The surface this nanobody covers is mostly helical, with a little adjoining loop, and mixes charged, polar and hydrophobic side chains. It belongs to an HTH cro/C1-type domain-containing protein from Brevibacillus.

Target sequence: MANIGYARQQIGLYLKHFRINSMQPSVRTQVALGIALGIDQKRVSNIECGYDEPSIKTAAKWCEITGWYEGWDMLTHMYRLDPFSLAPVDPVLNQDVSDAILNLKKQLIEVEEAIGALEKEEPKLKRMELKGVRPMSMSMQNHQKQLIDLIPAVKTLFYSLQRSGRANMGELGSMWNNEAFREYVAMPKVEDLKTNMAL

Starting nanobody: QVQLQESGGGLVQPGGSLRLSCTASESISSLYSVGWYRQISGKERELVARIKISSGSIDYSDSVKGRFTITRDNTKNTVYLQMNSLKRGDTAVYYCNAGDIYKYRIKDIWGQGTQVTVSS

Folding the sequences together gives this model.
């Protein structure tokens, strides 16, 4: 299980930091943020002080309203909402779209090399599997780490694009989802699950 | 990793001119920044001139502004420093520098340096 780099009990301190430093001045007070969240100022204060733990839904909306999209990665990390639980990239390091593009370009070079290496190893690992030997390799693990680097690099680019008004992640998500359902890439809707199990 | 090779240093009289060149082993269009630093004997290395690649913006130190000009030629992967109206205080080892972004941080890459001596 991946290590957790932050104490979950301190989530309120990070949420307070996001409020105070929001690029939207209209939500920098507890009262104004509370209105936007649909909770009263006392609950905002209690969450920030650590007396109340926020729901995941409330904490996510807080990150969205304050514009600190890296906060969603922090929530995913703290609550182990995906298998990697990667720590968030510091938003201070992601203030310029051209820097994020260059960073991603540099990482793609390493990712392409890692894919090539994994492709070359796959026949050997398949033979080990067929012999009942669990395939493991130190070079495999290093290449897998290089692939993981792509995840935060892509996210970081979109956070900088969204903050600068150059992208809308919600719209892009809808576009992707609509295509995925239309092309039968997405997980089938529940009414379609049973008909394919006959075989 | 990028490698940098300087040339063009030497001895010159006060009021003279020199042109430094720095050739990169990879495309400079893929770097964060390129530029020149110098180290005057007994002092810390200091910025002389720098180009941020993405914007083309240029920073000069106050001590060289108006006298030195930094330019680049992307097709030759070369950065130039034209040094005019040289003074004895410009005597230093001049280092080519590149900023290369790696995992969100900018890493400095240095050339070996070239000596510029301004003397009668």
């Amino acid at each position: 299980m991946a290590n957790i780099g932050y104490a979950r009990q301190q989530i309120g301190l990070y949420l307070k930091h996001f409020r105070i430093n929001s690029m939207q001045p209209s939500v920098r007070t507890q009262v104004a943020l509370g209105i936007a969240l649909g909770i009263d100022q006392k609950r905002v204060s209690n969450i920030e002080c650590g007396y109340d733990e926020p729901s995941i839904k409330t904490a996510a909306k807080w990150c969205e309203i304050t514009g600190w999209y890296e906060g969603w990665d922090m929530l995913t990390h703290m609550y182990r909402l995906d298998p990697f639980s990667l720590a968030p990239v510091d938003p201070v390091l992601n203030q310029d779209v051209s820097d994020a593009i260059l960073n991603l370009k540099k990482q793609l070079i390493e990712v392409e090399e890692a894919i090539g290496a994994l492709e070359k190893e796959e026949p050997k690992l398949k033979r080990m599997e067929l012999k009942g030997v669990r395939p493991m390799s130190m070079s495999m693990q290093n290449h897998q780490k290089q692939l993981i680097d792509l995840i935060p690099a892509v996210k970081t680019l979109f956070y900088s694009l969204q903050r600068s008004g150059r992208a809308n992640m919600g719209e892009l998500g809808s576009m992707w989802n609509n295509e995925a359902f239309r092309e039968y890439v997405a997980m089938p809707k529940v009414e379609d699950l049973k008909t394919n199990m006959a075989l | 990793q990028v490698q940098l090779q300087e040339s063009g240093g030497g001895l010159v009289q006060p009021g003279g001119s020199l042109r430094l060149s720095c050739t990169a082993s990879e495309s400079i269009s893929s770097l964060y920044s390129v530029g020149w630093y110098r180290q005057i004997s007994g002092k810390e290395r200091e910025l002389v001139a720098r180009i941020k690649i993405s914007s083309g913006s240029i920073d000069y130190s106050d001590s060289v502004k108006g006298r030195f000009t930094i330019t680049r030629d992307n097709t030759k992967n070369t950065v130039y420093l034209q040094m005019n109206s040289l003074k004895r205080g410009d005597t230093a080892v001049y280092y080519c520098n590149a900023g290369d972004i790696y995992k969100y941080r900018i890493k400095d890459i240095w050339g070996q340096g070239t000596q510029v001596t301004v003397s009668s």

All structures and outcomes here are computed predictions, untested by experiment. Residues are numbered sequentially along each chain, without an antibody numbering scheme. Replacements are always in the binder, and each variant is built from and compared with the reference, the best design so far.

Problem: Does D100W+Y102R+Y104Q sacrifice binding strength? In the binder's CDR3, D100 forms a salt bridge with target K106, and Y102 rests against target E110. Y104 packs against target V89, L93, N103 and T156, and hydrogen-bonds to N103 and the backbone of A153.

Solution: Yes, predicted strength falls sharply, and the starting design remains the reference. The variant has no reliable modelled pose. Losing both a charge pair and a well-surrounded aromatic ring is a plausible cause.

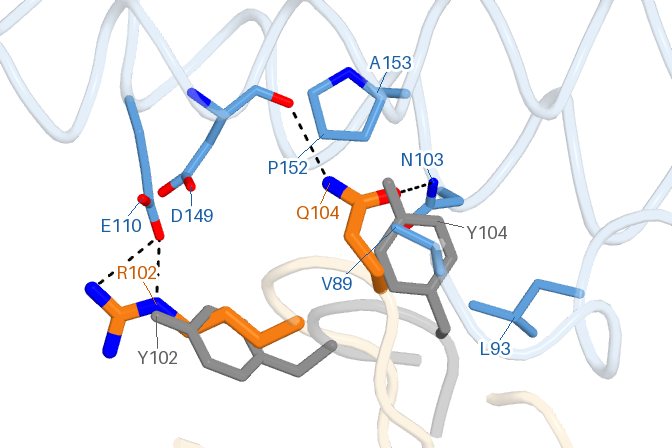
Y104Q and Y102R near target L93, N103 and E110, with old side chains gray, new ones orange and target residues blue. The close-ups each come from a single predicted structure, whose polar contacts are dashed; the description keeps to bonds found in a majority of the models.

Problem: Classify S30N+Y32V+R105F as affinity-enhancing, affinity-reducing or neutral. In CDR1, S30 makes a backbone hydrogen bond to target K106 and Y32 lies against target D99. In CDR3, R105 packs against target L93.

Solution: Neutral, by prediction, so the reference stays. N30 keeps the backbone bond and adds a hydrogen bond to target K105, V32 only grazes target D99 and L102, and F105 still covers L93. Small gains and losses may cancel.

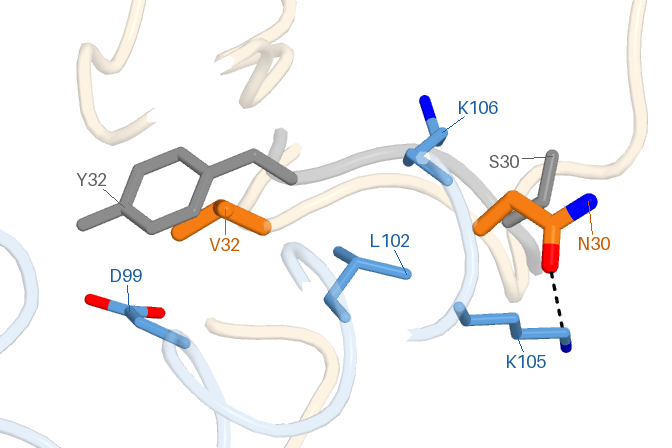
S30N and Y32V beside target D99, L102, K105 and K106.

Problem: Would Y32I+I101H+Y104T make the binder better? Y32 touches target D99, CDR3's I101 sits against target D99, L102 and N103, and Y104 fills the patch around target L93.

Solution: Probably not; it looks far worse and is dropped. No dependable pose emerges. Threonine is probably too short to span the tyrosine's patch, and histidine brings polarity beside target L102.

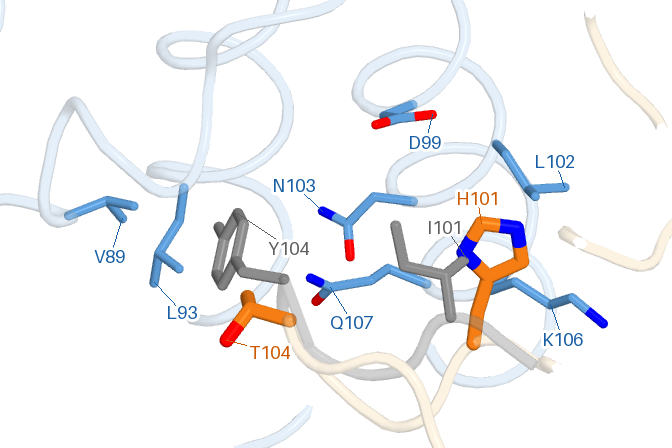
Y104T and I101H laid onto the reference pose, near target L93, L102 and N103.

Problem: Characterise the binding outcome of S30A+D100A+Y104G. Binder S30 and D100 both engage target K106, while Y104 reaches from target V89 to T156.

Solution: Greatly impaired binding is predicted, and the reference holds. The placement of the binder becomes uncertain. Alanine can still make a backbone bond, so the missing acid and ring are the likelier causes.

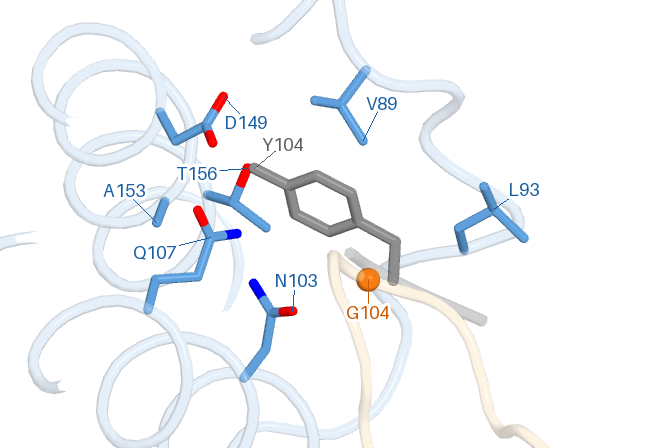
Y104G laid onto the reference pose, among target V89, L93, N103 and T156.

Problem: State whether Y32L+R105V is favourable or unfavourable for binding. Y32 leans on target D99, and R105 on target L93.

Solution: Unfavourable in the prediction, so it is set aside. L32 packs against target D99 and L102, but V105 has no lasting contact. Since phenylalanine also reaches L93, position 105 may need length more than charge.

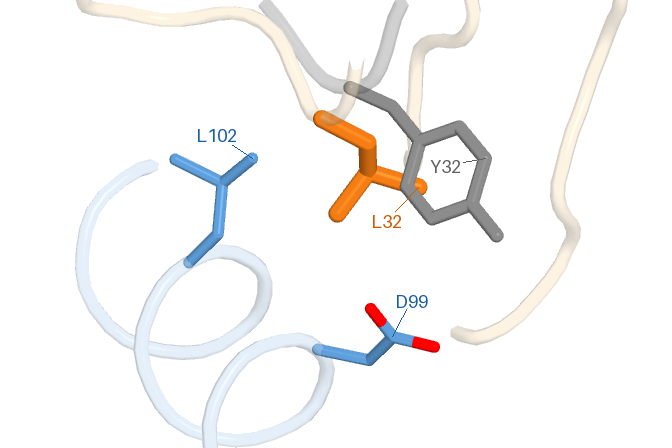
Y32L next to target D99 and L102.

Problem: Does S29L+Y32R sacrifice binding strength? In CDR1, S29 has no persistent target contact, and Y32 packs against target D99.

Solution: No, predicted strength improves, and this variant becomes the reference. R32 keeps the packing and adds a salt bridge to D99, while L29 stays out of contact. Binder K52 gives up its own bridge to D99, and binder K103 loses a backbone hydrogen bond to target N103. The new charge pair likely explains the gain, though arginine is not tested alone.

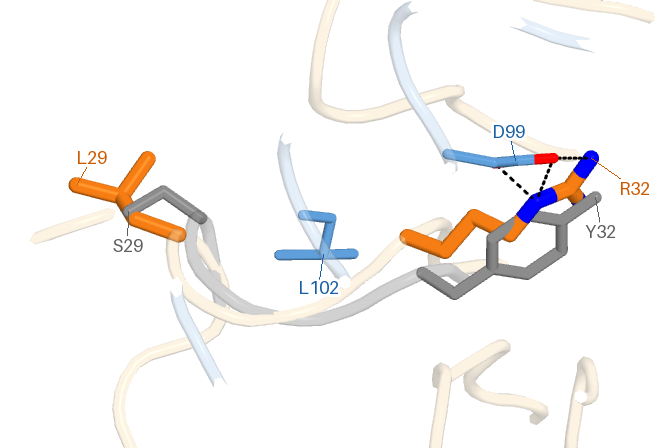
Y32R and S29L, with target D99 and L102.

Problem: Classify L31Y+R32K+D100E as affinity-enhancing, affinity-reducing or neutral. CDR1's L31 brushes target L102, R32 packs and pairs with target D99, and D100 pairs with target K106.

Solution: Affinity-reducing, as computed, so the reference is unchanged. Y31 still only brushes L102, K32 keeps its bridge without the packing, and E100 both bridges and packs against K106. Binder Y102 gains packing and a hydrogen bond with target E110, but the S30 bond to target K106 and the K52 bridge to target D96 disappear. Preserving charge while altering shape may shift the neighbouring loops.

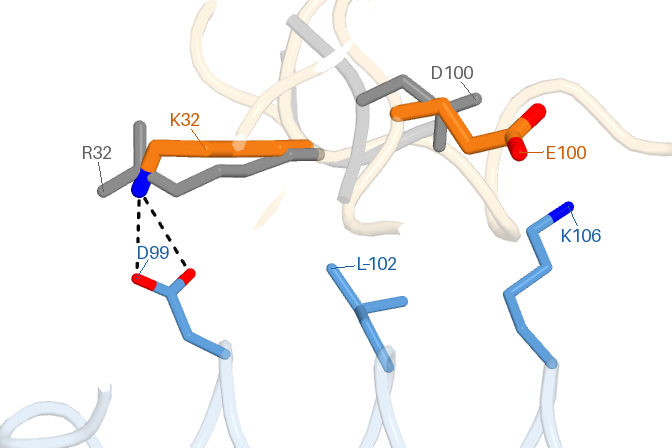
R32K and D100E beside target D99, L102 and K106.

Problem: Would D100R+I101W+Y104T make the binder better? D100 pairs with target K106, and I101 lies against target D99, L102 and N103. Y104 occupies the patch around target L93, which in this reference includes packing against A153.

Solution: Probably not; it looks much worse and is discarded. The complex cannot be modelled with confidence. Arginine could repel K106, tryptophan could crowd position 101, and the ring at 104 is again absent.

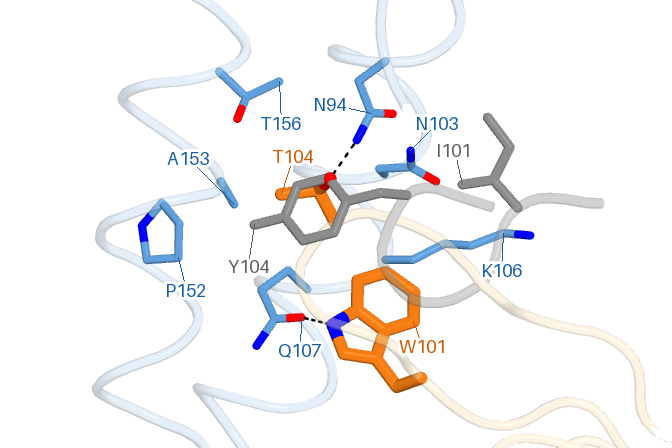
Y104T and I101W near target N103, K106, A153 and T156.

Problem: Characterise the binding outcome of K52H+I101T+R105V. CDR2's K52 forms a salt bridge with target D96, I101 contacts target D99, L102 and N103, and R105 touches target L93.

Solution: Binding is predicted to be severely impaired, and the reference stays. No trustworthy pose is found. Mostly uncharged histidine is a poor partner for D96, and the two smaller side chains probably give up packing, so the damage could arise even with Y104 retained.

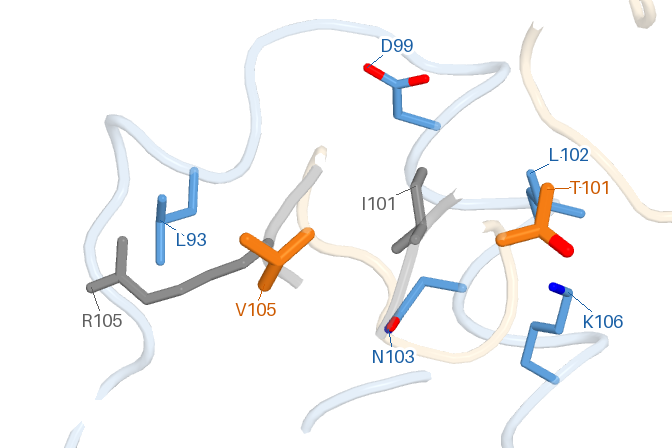
I101T and R105V laid onto the reference pose, near target L93, D99, L102 and N103.

Problem: State whether D100H+Y104Q+R105K is favourable or unfavourable for binding. D100 bridges to target K106, while Y104 and R105 both press against target L93.

Solution: Strongly unfavourable by prediction, so it goes no further. The binding geometry is unresolved. Lysine is a mild substitute for arginine, which points suspicion toward the lost acid and ring.

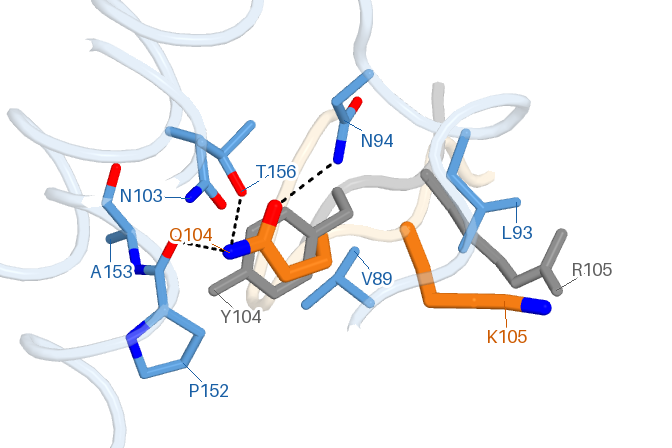
Y104Q and R105K near target V89, L93, N103 and T156.

Problem: Does L31I+I101V+Y104I sacrifice binding strength? L31 skims target L102, I101 packs against it and its neighbours, and Y104 packs and hydrogen-bonds around target N103.

Solution: Yes, much strength is expected to be lost, and the reference stands. No convincing pose results. All the new side chains are hydrophobic, suggesting that this property alone is insufficient without the right size and shape.

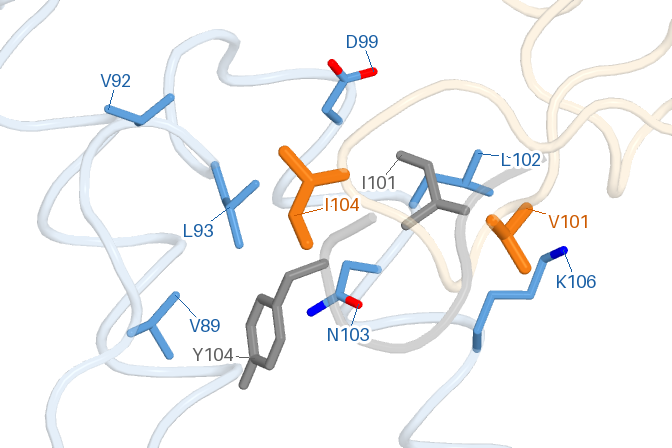
Y104I and I101V laid onto the reference pose, near target V89, L93, L102 and N103.

Problem: Classify S54R+Y102F+Y104D as affinity-enhancing, affinity-reducing or neutral. CDR2's S54 lightly touches target S98, Y102 lightly touches target E110, and Y104 nestles against target V89 and L93.

Solution: Strongly affinity-reducing in the prediction, and not carried forward. The binder has no well-defined placement. Aspartate at 104 is the chief suspect, since it would put a small charged group into a largely nonpolar patch.

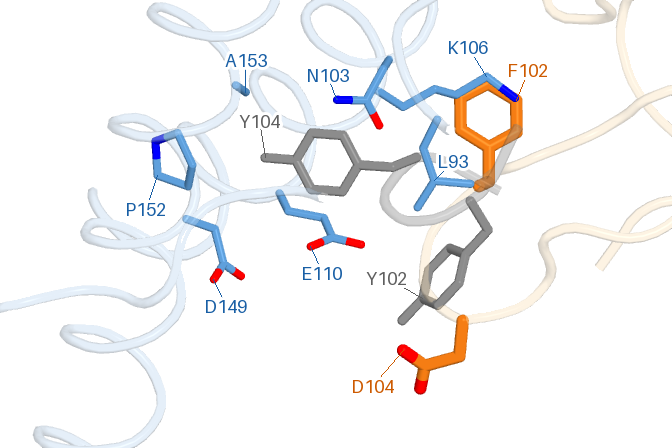
Y104D and Y102F laid onto the reference pose, near target L93, N103, E110 and D149.

Problem: Would R32Y+Y102V+K103R make the binder better? R32 pairs with target D99, and Y102 grazes target E110. CDR3's K103 forms a salt bridge with target D149, close to the like charge of target K145.

Solution: Probably not; it looks far worse, leaving the reference in place. The modelled pose is unreliable. Tyrosine at 32 is compatible with a pose in the starting design, so the shortened side chain at 102 or the bulkier head at 103 probably contributes.

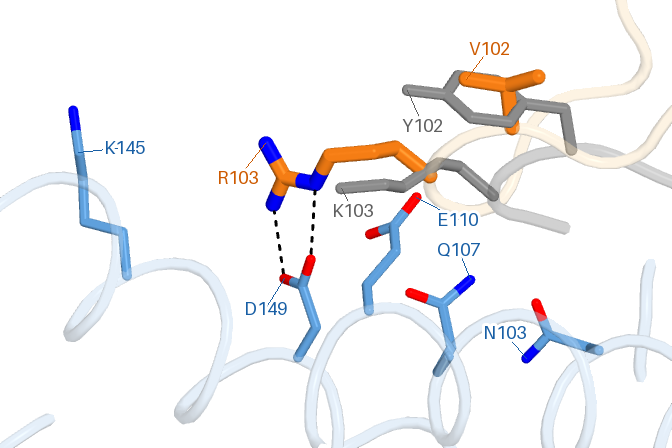
K103R and Y102V near target E110, K145 and D149.

Problem: Characterise the binding outcome of K103L+I106L. K103 pairs with target D149, and CDR3's I106 makes only glancing contact with target D99.

Solution: Heavily impaired binding is predicted, and the variant is dropped. No credible pose remains. Leucine cannot pair with D149, which may outweigh any relief from repulsion by target K145, though I106L could also disturb the loop.

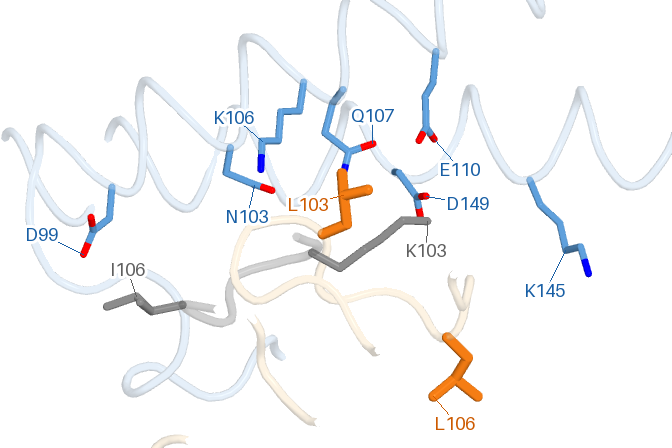
K103L and I106L near target D99, E110, K145 and D149.

Problem: State whether S54L+S55P+I101L is favourable or unfavourable for binding. In CDR2, S54 just reaches target S98 and S55 has no regular contact. Binder I101 packs against target D99, L102 and N103.

Solution: Favourable, as modelled, and this becomes the reference. L54 packs against target S98 and I101, while P55 brushes S98. L101 keeps the old packing and adds a backbone hydrogen bond to target K106. Binder K52 regains its bridge to target D99, and Y102 packs and hydrogen-bonds with target E110, although Y104 loses packing against target A153. Extra hydrophobic coverage and a better-seated CDR3 may both help.

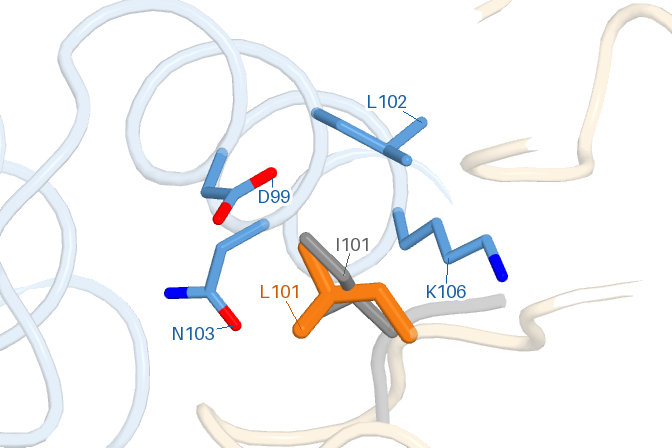
I101L against target D99, L102, N103 and K106.

Problem: Does E26Q+S30W+Y104W sacrifice binding strength? CDR1's E26 has no sustained contact, and S30 bonds through its backbone to target K106. Y104 packs against target V89, L93, N103 and T156, with hydrogen bonds to N103 and A153.

Solution: No, predicted strength improves, giving a new reference. Q26 remains out of contact, while W30 keeps the backbone bond and packs against target K105, K106 and I109. W104 extends the packing to target P152 and A153, keeps the N103 bond and exchanges the A153 hydrogen bond for one to target T156. Binder K103 gains a salt bridge to target E110. The larger rings probably bury more surface, but their contributions cannot be separated.

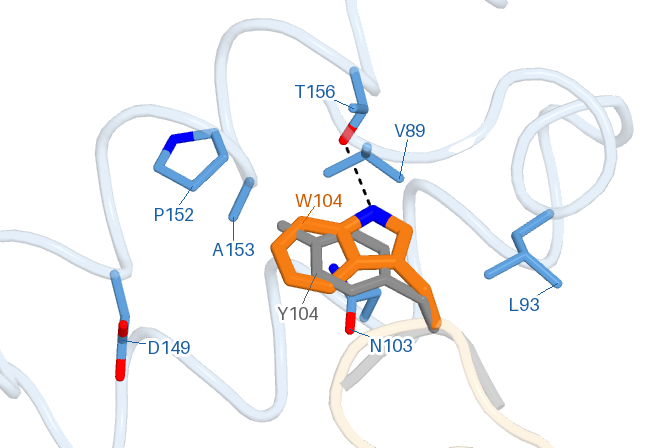
Y104W among target V89, L93, N103, P152, A153 and T156.

The best design overall carries E26Q+S29L+S30W+Y32R+S54L+S55P+I101L+Y104W. It is predicted to bind far better than the starting nanobody, with a confidently modelled interface.

Final nanobody: QVQLQESGGGLVQPGGSLRLSCTASQSILWLRSVGWYRQISGKERELVARIKILPGSIDYSDSVKGRFTITRDNTKNTVYLQMNSLKRGDTAVYYCNAGDLYKWRIKDIWGQGTQVTVSS

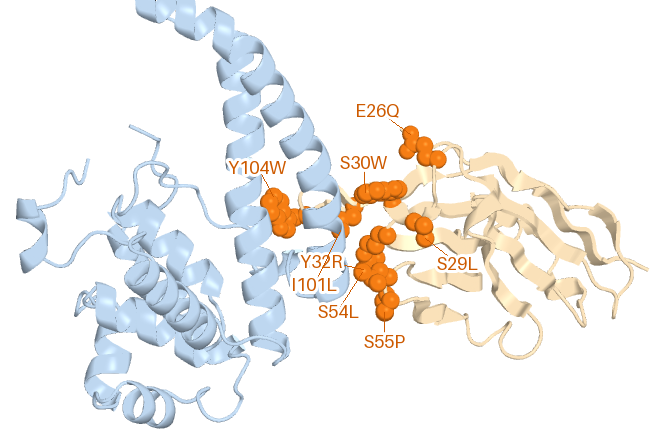
The whole final complex, with the target pale blue, the binder pale orange and side chains that differ from the start as orange spheres.

For this target, the predictions favor a large aromatic at binder position 104, filling the patch formed by target V89, L93, N103, P152, A153 and T156. Every variant with a non-aromatic residue there loses its pose, though always alongside other replacements. Further packing comes from tryptophan at 30 against target K105, K106 and I109, leucine at 54 against target S98 and I101, leucine at 101 against target D99 and L102, and a long side chain at 105 against target L93.

They also favor matched polar partners: binder R32 with target D99, K52 with target D96 and D99, D100 with target K106, Y102 with target E110, and K103 with target E110 and D149. The changes to avoid, on these predictions, are shrinking 104 or 105, putting small, polar or very bulky residues at 101, and removing those charges. Even replacements that preserve charge deserve caution, because shape appears to matter too.